The target is a TonB C-terminal domain-containing protein from Mucilaginibacter psychrotolerans.

Target sequence: MDFLRNNIKYPQGARESGIQGTVFLTFVIEPDGKLSNIKVLRGIGGGCDEEAIRIISLMPPWKPGKQFGKPVRVQFNLPIRFLLQG

Starting nanobody, numbered sequentially along the chain: QVQLVESGGGLVQAGGSLRLSCAASGATLSLFLMTWFRQAPGKEREFVAAVLVFFGGATYLPSVKGRFTISRDNAKNTVYLQMSSLKPEDTAVYYCGGIKRFRGLAADAIDYWGQGTQVTVSS

The predicted pose of the binder on its target:
């Protein structure tokens, strides 16, 4: 999660409007470690949903799950927190 | 800093059910995800299921989806794997794993391992 913490940008409009909460993304971790079918399952608006998609799209390749020694496609849900900390 | 202890393994006939437990202790607030993996003799350790520690939500190996359910008891720092409709091919040592920094679902992405619990499904 260090990548998300170091690279997430709280949208100015959301900060000014006091919008905070958790954006839930869903995506598939592909056998090659790339992400596909990235979608917002539950958003909070204010630009936060778009920022969550942006930051997850910049992440390095993920280590895929394996069965019988072969990488498999796995759908994963990822929460991304947007908290106003003074 | 995190210790994981599995229990609940055993011998069961095909079609049966079994519930595994993984008790976590130590710096458990540093965990993002708790997982179950399994390893049959001579095979690689393979992903089975995962649950997000603070938000809930489960992820499954497709071949066990619908038969296995992962869950977490927040008060006990314990993760369960409910296994039903068990098949001989589910025979393995089942390992609880903890992830501090999520990098994927491969075995080498796991930061902490338990000692494992044997599950044997007879035909």
């Amino acid at each position: 999660m260090d990548f998300l913490r170091n690279n997430i940008k709280y949208p100015q409009g959301a900060r000014e409007s006091g919008i905070q909460g958790t954006v839930f993304l869903t995506f598939v971790i592909e056998p090659d470690g790339k992400l596909s079918n990235i979608k917002v399952l539950r958003g909070i608006g204010g630009g936060c949903d778009e920022e969550a998609i942006r930051i997850i799209s910049l992440m390095p390749p993920w280590k895929p799950g394996k069965q019988f020694g072969k990488p498999v496609r796995v759908q994963f849900n990822l929460p991304i927190r947007f908290l106003l900390q003074g | 800093q995190v210790q994981l202890v599995e229990s609940g393994g055993g011998l069961v006939q095909a079609g049966g059910s079994l519930r595994l437990s993984c008790a976590a202790s130590g710096a458990t607030l540093s965990l993002f995800l708790m997982t179950w993996f399994r390893q049959a003799p001579g095979k690689e350790r393979e992903f089975v299921a995962a649950v997000l520690v603070f938000f809930g939500g489960a992820t499954y190996l497709p071949s066990v989806k619908g038969r296995f359910t992962i869950s977490r008891d927040n008060a006990k720092n314990t993760v369960y794997l409910q296994m039903s409709s068990l098949k001989p091919e589910d025979t393995a040592v089942y390992y609880c794993g903890g992830i501090k920094r999520f990098r994927g679902l491969a075995a080498d992405a796991i930061d902490y391992w338990g000692q494992g619990t044997q599950v044997t499904v007879s035909s």

All structures and binding effects here are computed, not measured, and may be mistaken.

## Step 1: Positions 55 and 105

With F55->E + L105->W, predicted binding is much weaker. In the starting nanobody, F55 of CDR2 lies against target T22, F24, P79 and R81, while L105 of CDR3 touches target I29 and V74 and shares a backbone hydrogen bond with target K63. The variant cannot be placed reliably. A charge on a largely nonpolar patch and a bulky indole are both plausible causes.

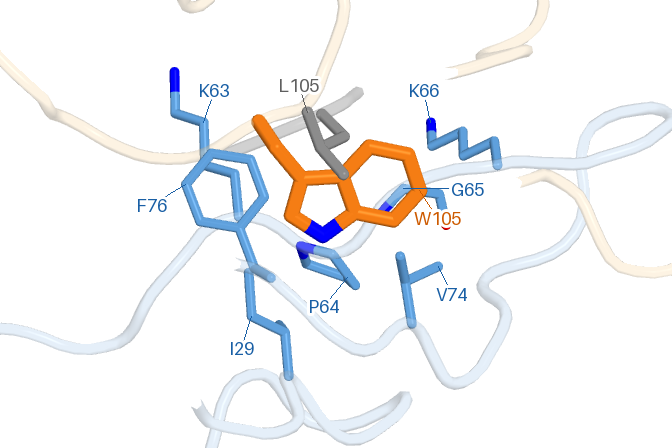
L105->W near target I29, K63 and V74, with the old side chain gray, the new one orange and target residues blue. Throughout, dashed lines are the polar contacts of just the one model drawn; the text counts only contacts that most of the models share.

## Step 2: Positions 103 and 104

The CDR3 pair R103->Y + G104->T is predicted to improve binding greatly, and the variant becomes the parent sequence. R103 holds a positive charge near target K63. Y103 removes that repulsion, keeps the backbone hydrogen bond to K63, and settles against target F3, M59, P60 and W62, a nonpolar group well suited to an aromatic ring. T104 rests on K63, which glycine only grazes.

The whole nanobody also shifts: its F47, L52 and F54 gain contacts with target G65, F76 and R5, respectively, while its F32, L33 and E46 each lose an interaction. The tyrosine offers an appealing explanation, but neither replacement is tested alone.

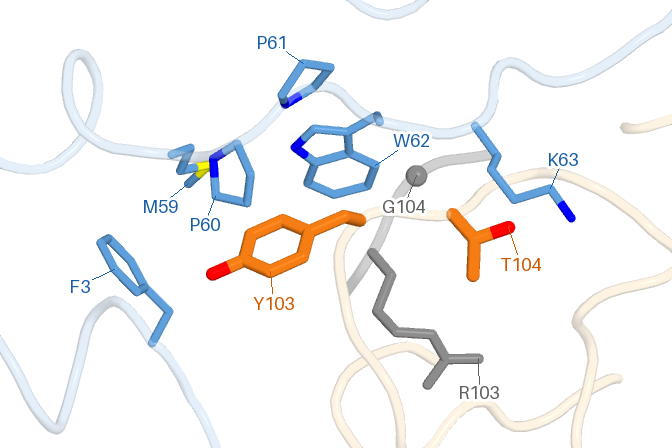
R103->Y + G104->T beside target F3, M59, W62 and K63.

## Step 3: Position 55

F55->L is expected to give a weaker binder, so the parent sequence stays. In the shifted pose, F55 touches L4 and R5 of a target helix and L78 of a target strand. Leucine keeps L4 and L78 but trades R5 for M1, as does the binder's neighbouring F54. Being hydrophobic is apparently not enough here; a broad, flat ring probably covers the site better.

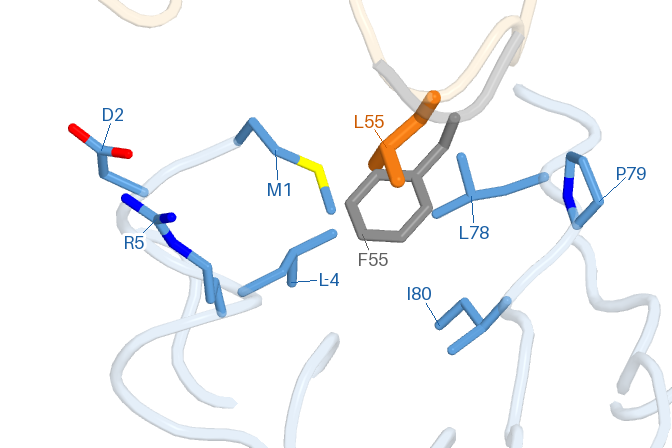
F55->L among target M1, L4, R5 and L78.

## Step 4: Position 105

Computed binding goes down sharply with L105->Y, which is discarded. The leucine touches target W62 and forms a backbone hydrogen bond with target K63. Tyrosine keeps both, reaches target I29, P64, G65 and V74, and hydrogen-bonds to the backbone of target V72. Elsewhere, binder F55 and F102 gain contacts, while binder F47 and F54 lose theirs with target G65 and R5. The contacts do not readily explain so large a drop: touching more of the target need not mean fitting it better.

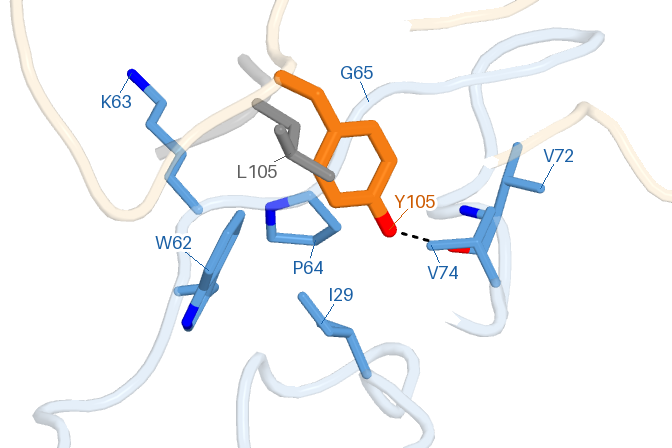
L105->Y with target I29, W62, K63, V72 and V74.

## Step 5: Positions 55 and 59

F55->P + T59->Y is predicted to impair binding severely, leaving no trustworthy pose. In the parent sequence, which is retained, T59 of CDR2 lies along a target strand, touching V74 and F76 and hydrogen-bonding to the backbone of Q75. Tyrosine may be too large for that close approach. Proline, meanwhile, removes the aromatic ring at 55 and constrains the loop, so either replacement could be responsible.

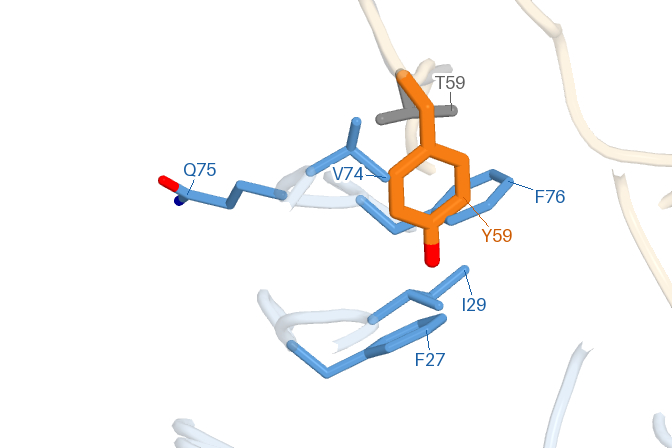
T59->Y overlaid on the parent pose, near target V74, Q75 and F76.

## Step 6: Position 104

After T104->L, predicted binding is far weaker, and the threonine stays. T104 leans against target K63, whereas the leucine variant has no dependable placement. Threonine is small, polar and branched close to the backbone. A longer, nonpolar side chain may crowd the target or alter the CDR3 shape that presents binder Y103 and L105.

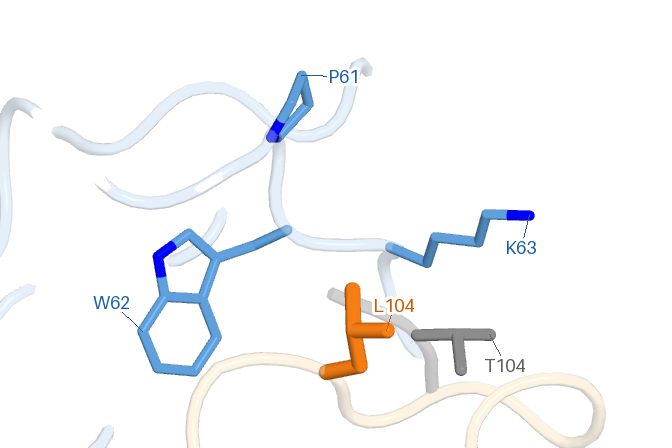
T104->L next to target P61, W62 and K63.

## Step 7: Positions 55 and 105

The F55->M + L105->R variant is expected to be a much weaker binder and is set aside. Its position on the target is uncertain, so only the old contacts guide us. Flexible methionine replaces the rigid ring against target L4, R5 and L78. Arginine replaces the leucine on target W62 and could bring positive charge close to target K63. Their separate effects are unknown.

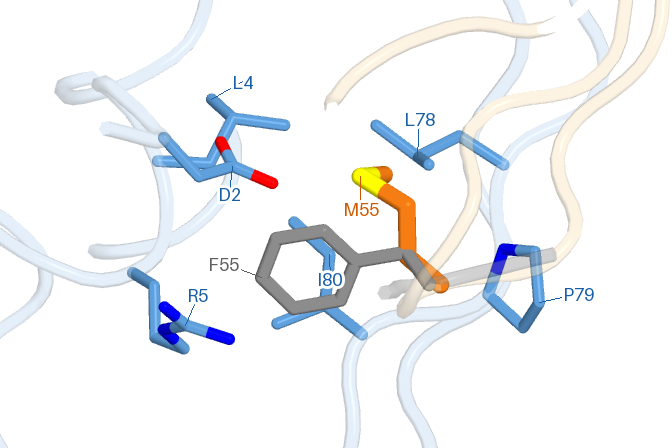
F55->M superimposed on the parent pose, near target L4, R5 and L78.

## Step 8: Positions 33 and 52

With L33->T + L52->F, computed binding goes down steeply, and both leucines are kept. L33 of CDR1 only brushes target W62, while L52 of CDR2 sits against target F76. No convincing complex emerges for the variant. Phenylalanine might overfill the space beside F76, or threonine might give the binder's loops less support.

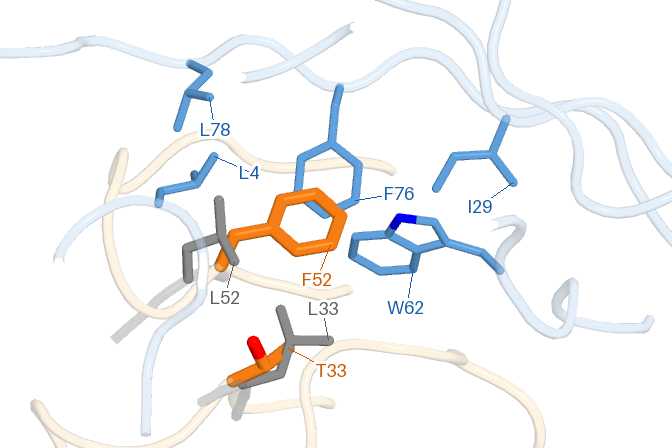
L33->T + L52->F laid onto the parent pose, with target W62, F76 and L78.

## Step 9: Positions 100 and 104

In CDR3, K100->E + T104->Y is predicted to impair binding heavily and is not carried forward. K100 makes only glancing contact with target M1, and T104 lies on target K63; the variant's pose is unresolved. Reversing the charge could be unfavorable near the acidic target D2, and the bulky tyrosine recalls the leucine of step 6, but this pair cannot separate those ideas.

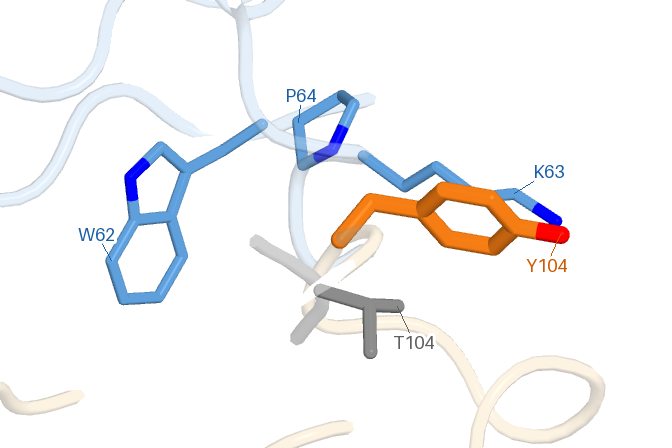
T104->Y overlaid on the parent pose, beside target W62, K63 and P64.

## Step 10: Position 58

A58->T is expected to make a stronger binder, and it joins the parent sequence. Both alanine and threonine at this CDR2 position form a backbone hydrogen bond with N77 of the target strand. No contact is gained, and binder T59 loses its contact with target V74, so the contacts do not account for the improvement. Threonine favors extended backbones and may steady the pairing with the strand.

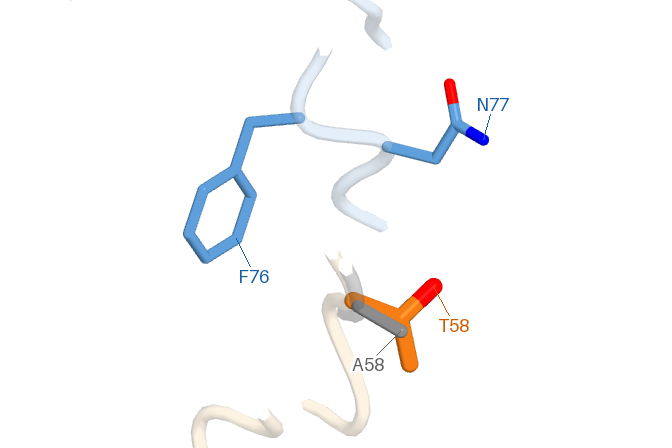
A58->T alongside target F76 and N77.

## Step 11: Position 104

On its own, T104->Y makes predicted binding much weaker, so threonine again remains. In the current parent sequence, T104 just skims target W62 and K63. Tyrosine makes fuller contact with K63, yet to no benefit. Together with step 6, this suggests that the position needs a compact residue, perhaps for the sake of loop shape.

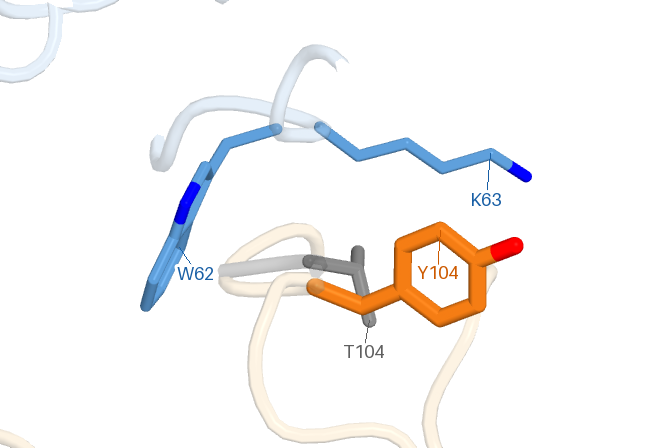
T104->Y near target W62 and K63.

## Step 12: Positions 102 and 106

Computed binding goes up with F102->H + A106->D, giving a new parent sequence. Neither residue at CDR3 position 102 holds a steady target contact. D106 keeps alanine's contact with target K63 and adds a backbone hydrogen bond to it, while binder Y103 loses its own. Binder F55 also gains target I8, and binder R101 gains target D2.

An acidic residue near a lysine is chemically sensible, although no salt bridge is modelled. Histidine may also help by reducing unused nonpolar surface, so the credit belongs to the pair.

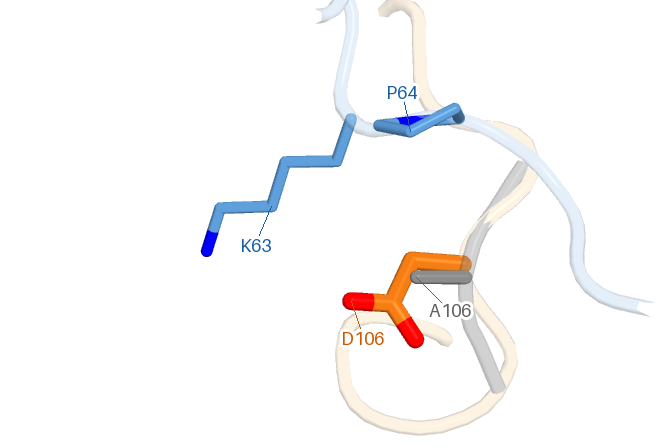
A106->D beside target K63 and P64.

## Step 13: Positions 55 and 103

F55->D + Y103->E is predicted to impair binding greatly, and the parent sequence is unchanged. Of the ring's contacts with target L4, R5, I8 and L78, D55 keeps only L4, and it sits near the like-charged target D2.

Y103 touches target F3, L4, M59 and W62 and hydrogen-bonds to target D2 and the L4 backbone. E103 retains only W62, adds target P60, and takes over the backbone bond to target K63 from binder D106. Carboxylates appear to be poor substitutes for rings on these largely nonpolar surfaces.

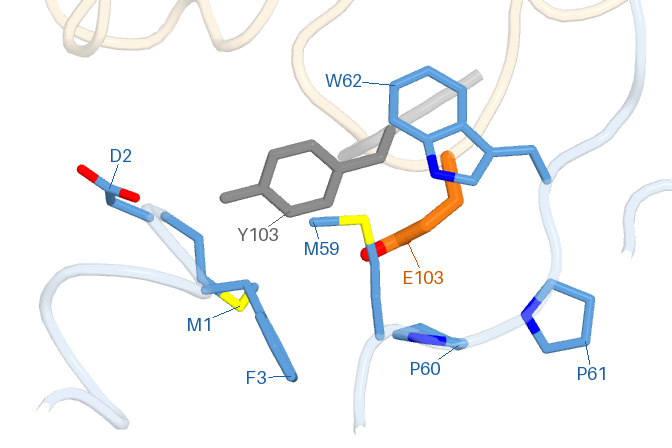
Y103->E among target D2, F3, M59, P60 and W62.

## Step 14: Positions 31 and 102

With L31->F + H102->Q, predicted binding is essentially unchanged, and the pair is not adopted. At CDR1 position 31, leucine and phenylalanine both lie against target R5. Q102 lightly touches target M1, where histidine has no lasting contact. Both positions seem tolerant, unless opposing effects cancel.

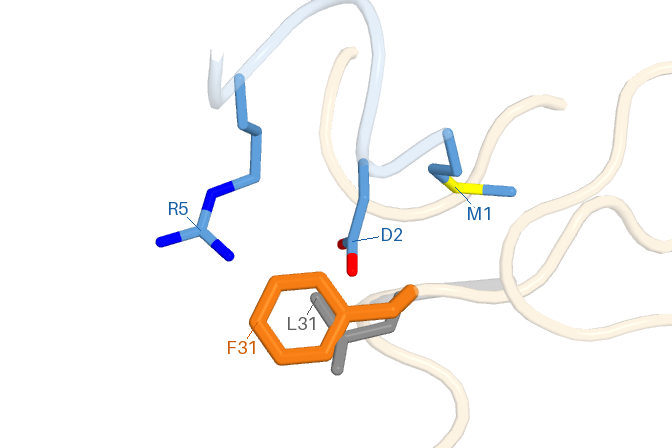
L31->F with target M1, D2 and R5.

## Step 15: Positions 103 and 106

Y103->S + D106->S is expected to yield a far weaker binder, with no credible pose, and is dropped. Serine is too short to span target F3, L4, M59 and W62 as Y103 does. At 106 it could still make a backbone bond, but it lacks the negative charge beside target K63. Losing the ring seems the larger disruption, though that is not tested separately.

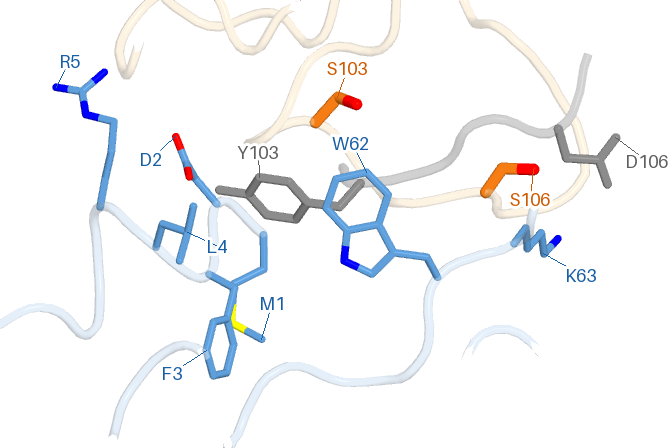
Y103->S + D106->S superimposed on the parent pose, near target F3, L4, W62 and K63.

## Step 16: Position 55

For F55->L in the current parent sequence, computed binding goes down, so phenylalanine stays. The ring reaches target L4, R5, I8 and L78, but leucine reaches only L78. CDR3 responds too: binder Y103 loses its hydrogen bond to the target L4 backbone and replaces binder D106 as the backbone partner of target K63. Agreement with step 3 supports a preference for the aromatic ring.

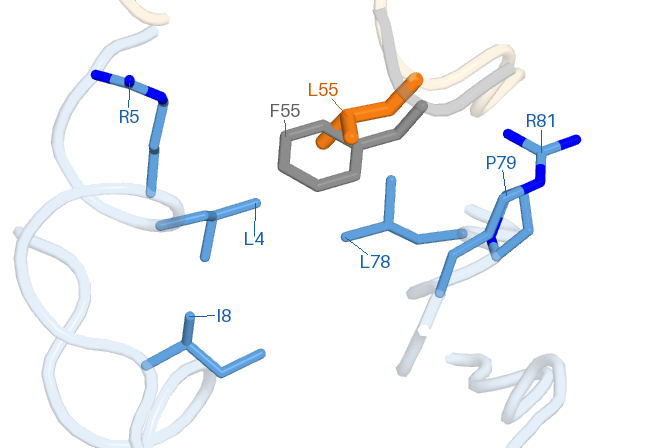
F55->L near target L4, R5, I8 and L78.

## The resulting design

The best design comes from step 12 and carries A58->T + F102->H + R103->Y + G104->T + A106->D. It has a confidently modelled interface and is expected to be a much stronger binder than the starting nanobody.

Final sequence: QVQLVESGGGLVQAGGSLRLSCAASGATLSLFLMTWFRQAPGKEREFVAAVLVFFGGTTYLPSVKGRFTISRDNAKNTVYLQMSSLKPEDTAVYYCGGIKRHYTLDADAIDYWGQGTQVTVSS

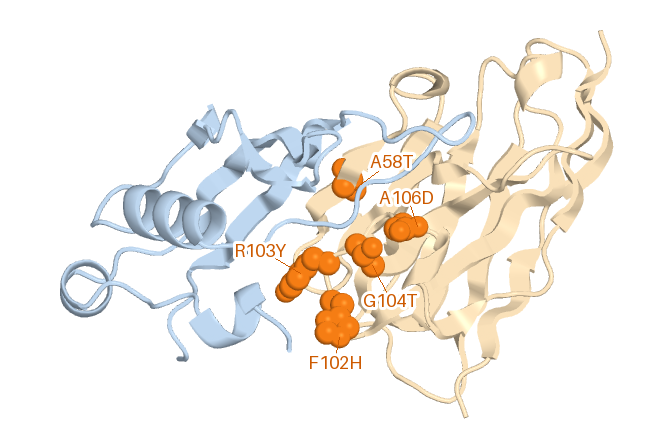
The final complex, with the target pale blue, the binder pale orange and side chains that differ from the start as orange spheres.

## What this target wants

The predictions favor two aromatic anchors on the binder: F55 against target L4, R5, I8 and L78, and Y103 against target F3, L4, M59 and W62, with hydrogen bonds to D2 and the L4 backbone.

Backbone hydrogen bonds complete the modelled interface. Binder T58 and T59 follow the target strand at N77 and Q75, with binder L52 on target F76. Binder L105 and D106 hold target K63, and framework F47 pairs with target K66. Threonine is favored at binder positions 58 and 104 and leucine at 105, while 31 and 102 appear more permissive.

The predictions argue against bulky residues at 104, tyrosine at 105 and leucine at 55. Paired replacements suggest, less firmly, avoiding acidic or small side chains at either aromatic anchor, larger ones at 52 and 59, and positive charge close to target K63.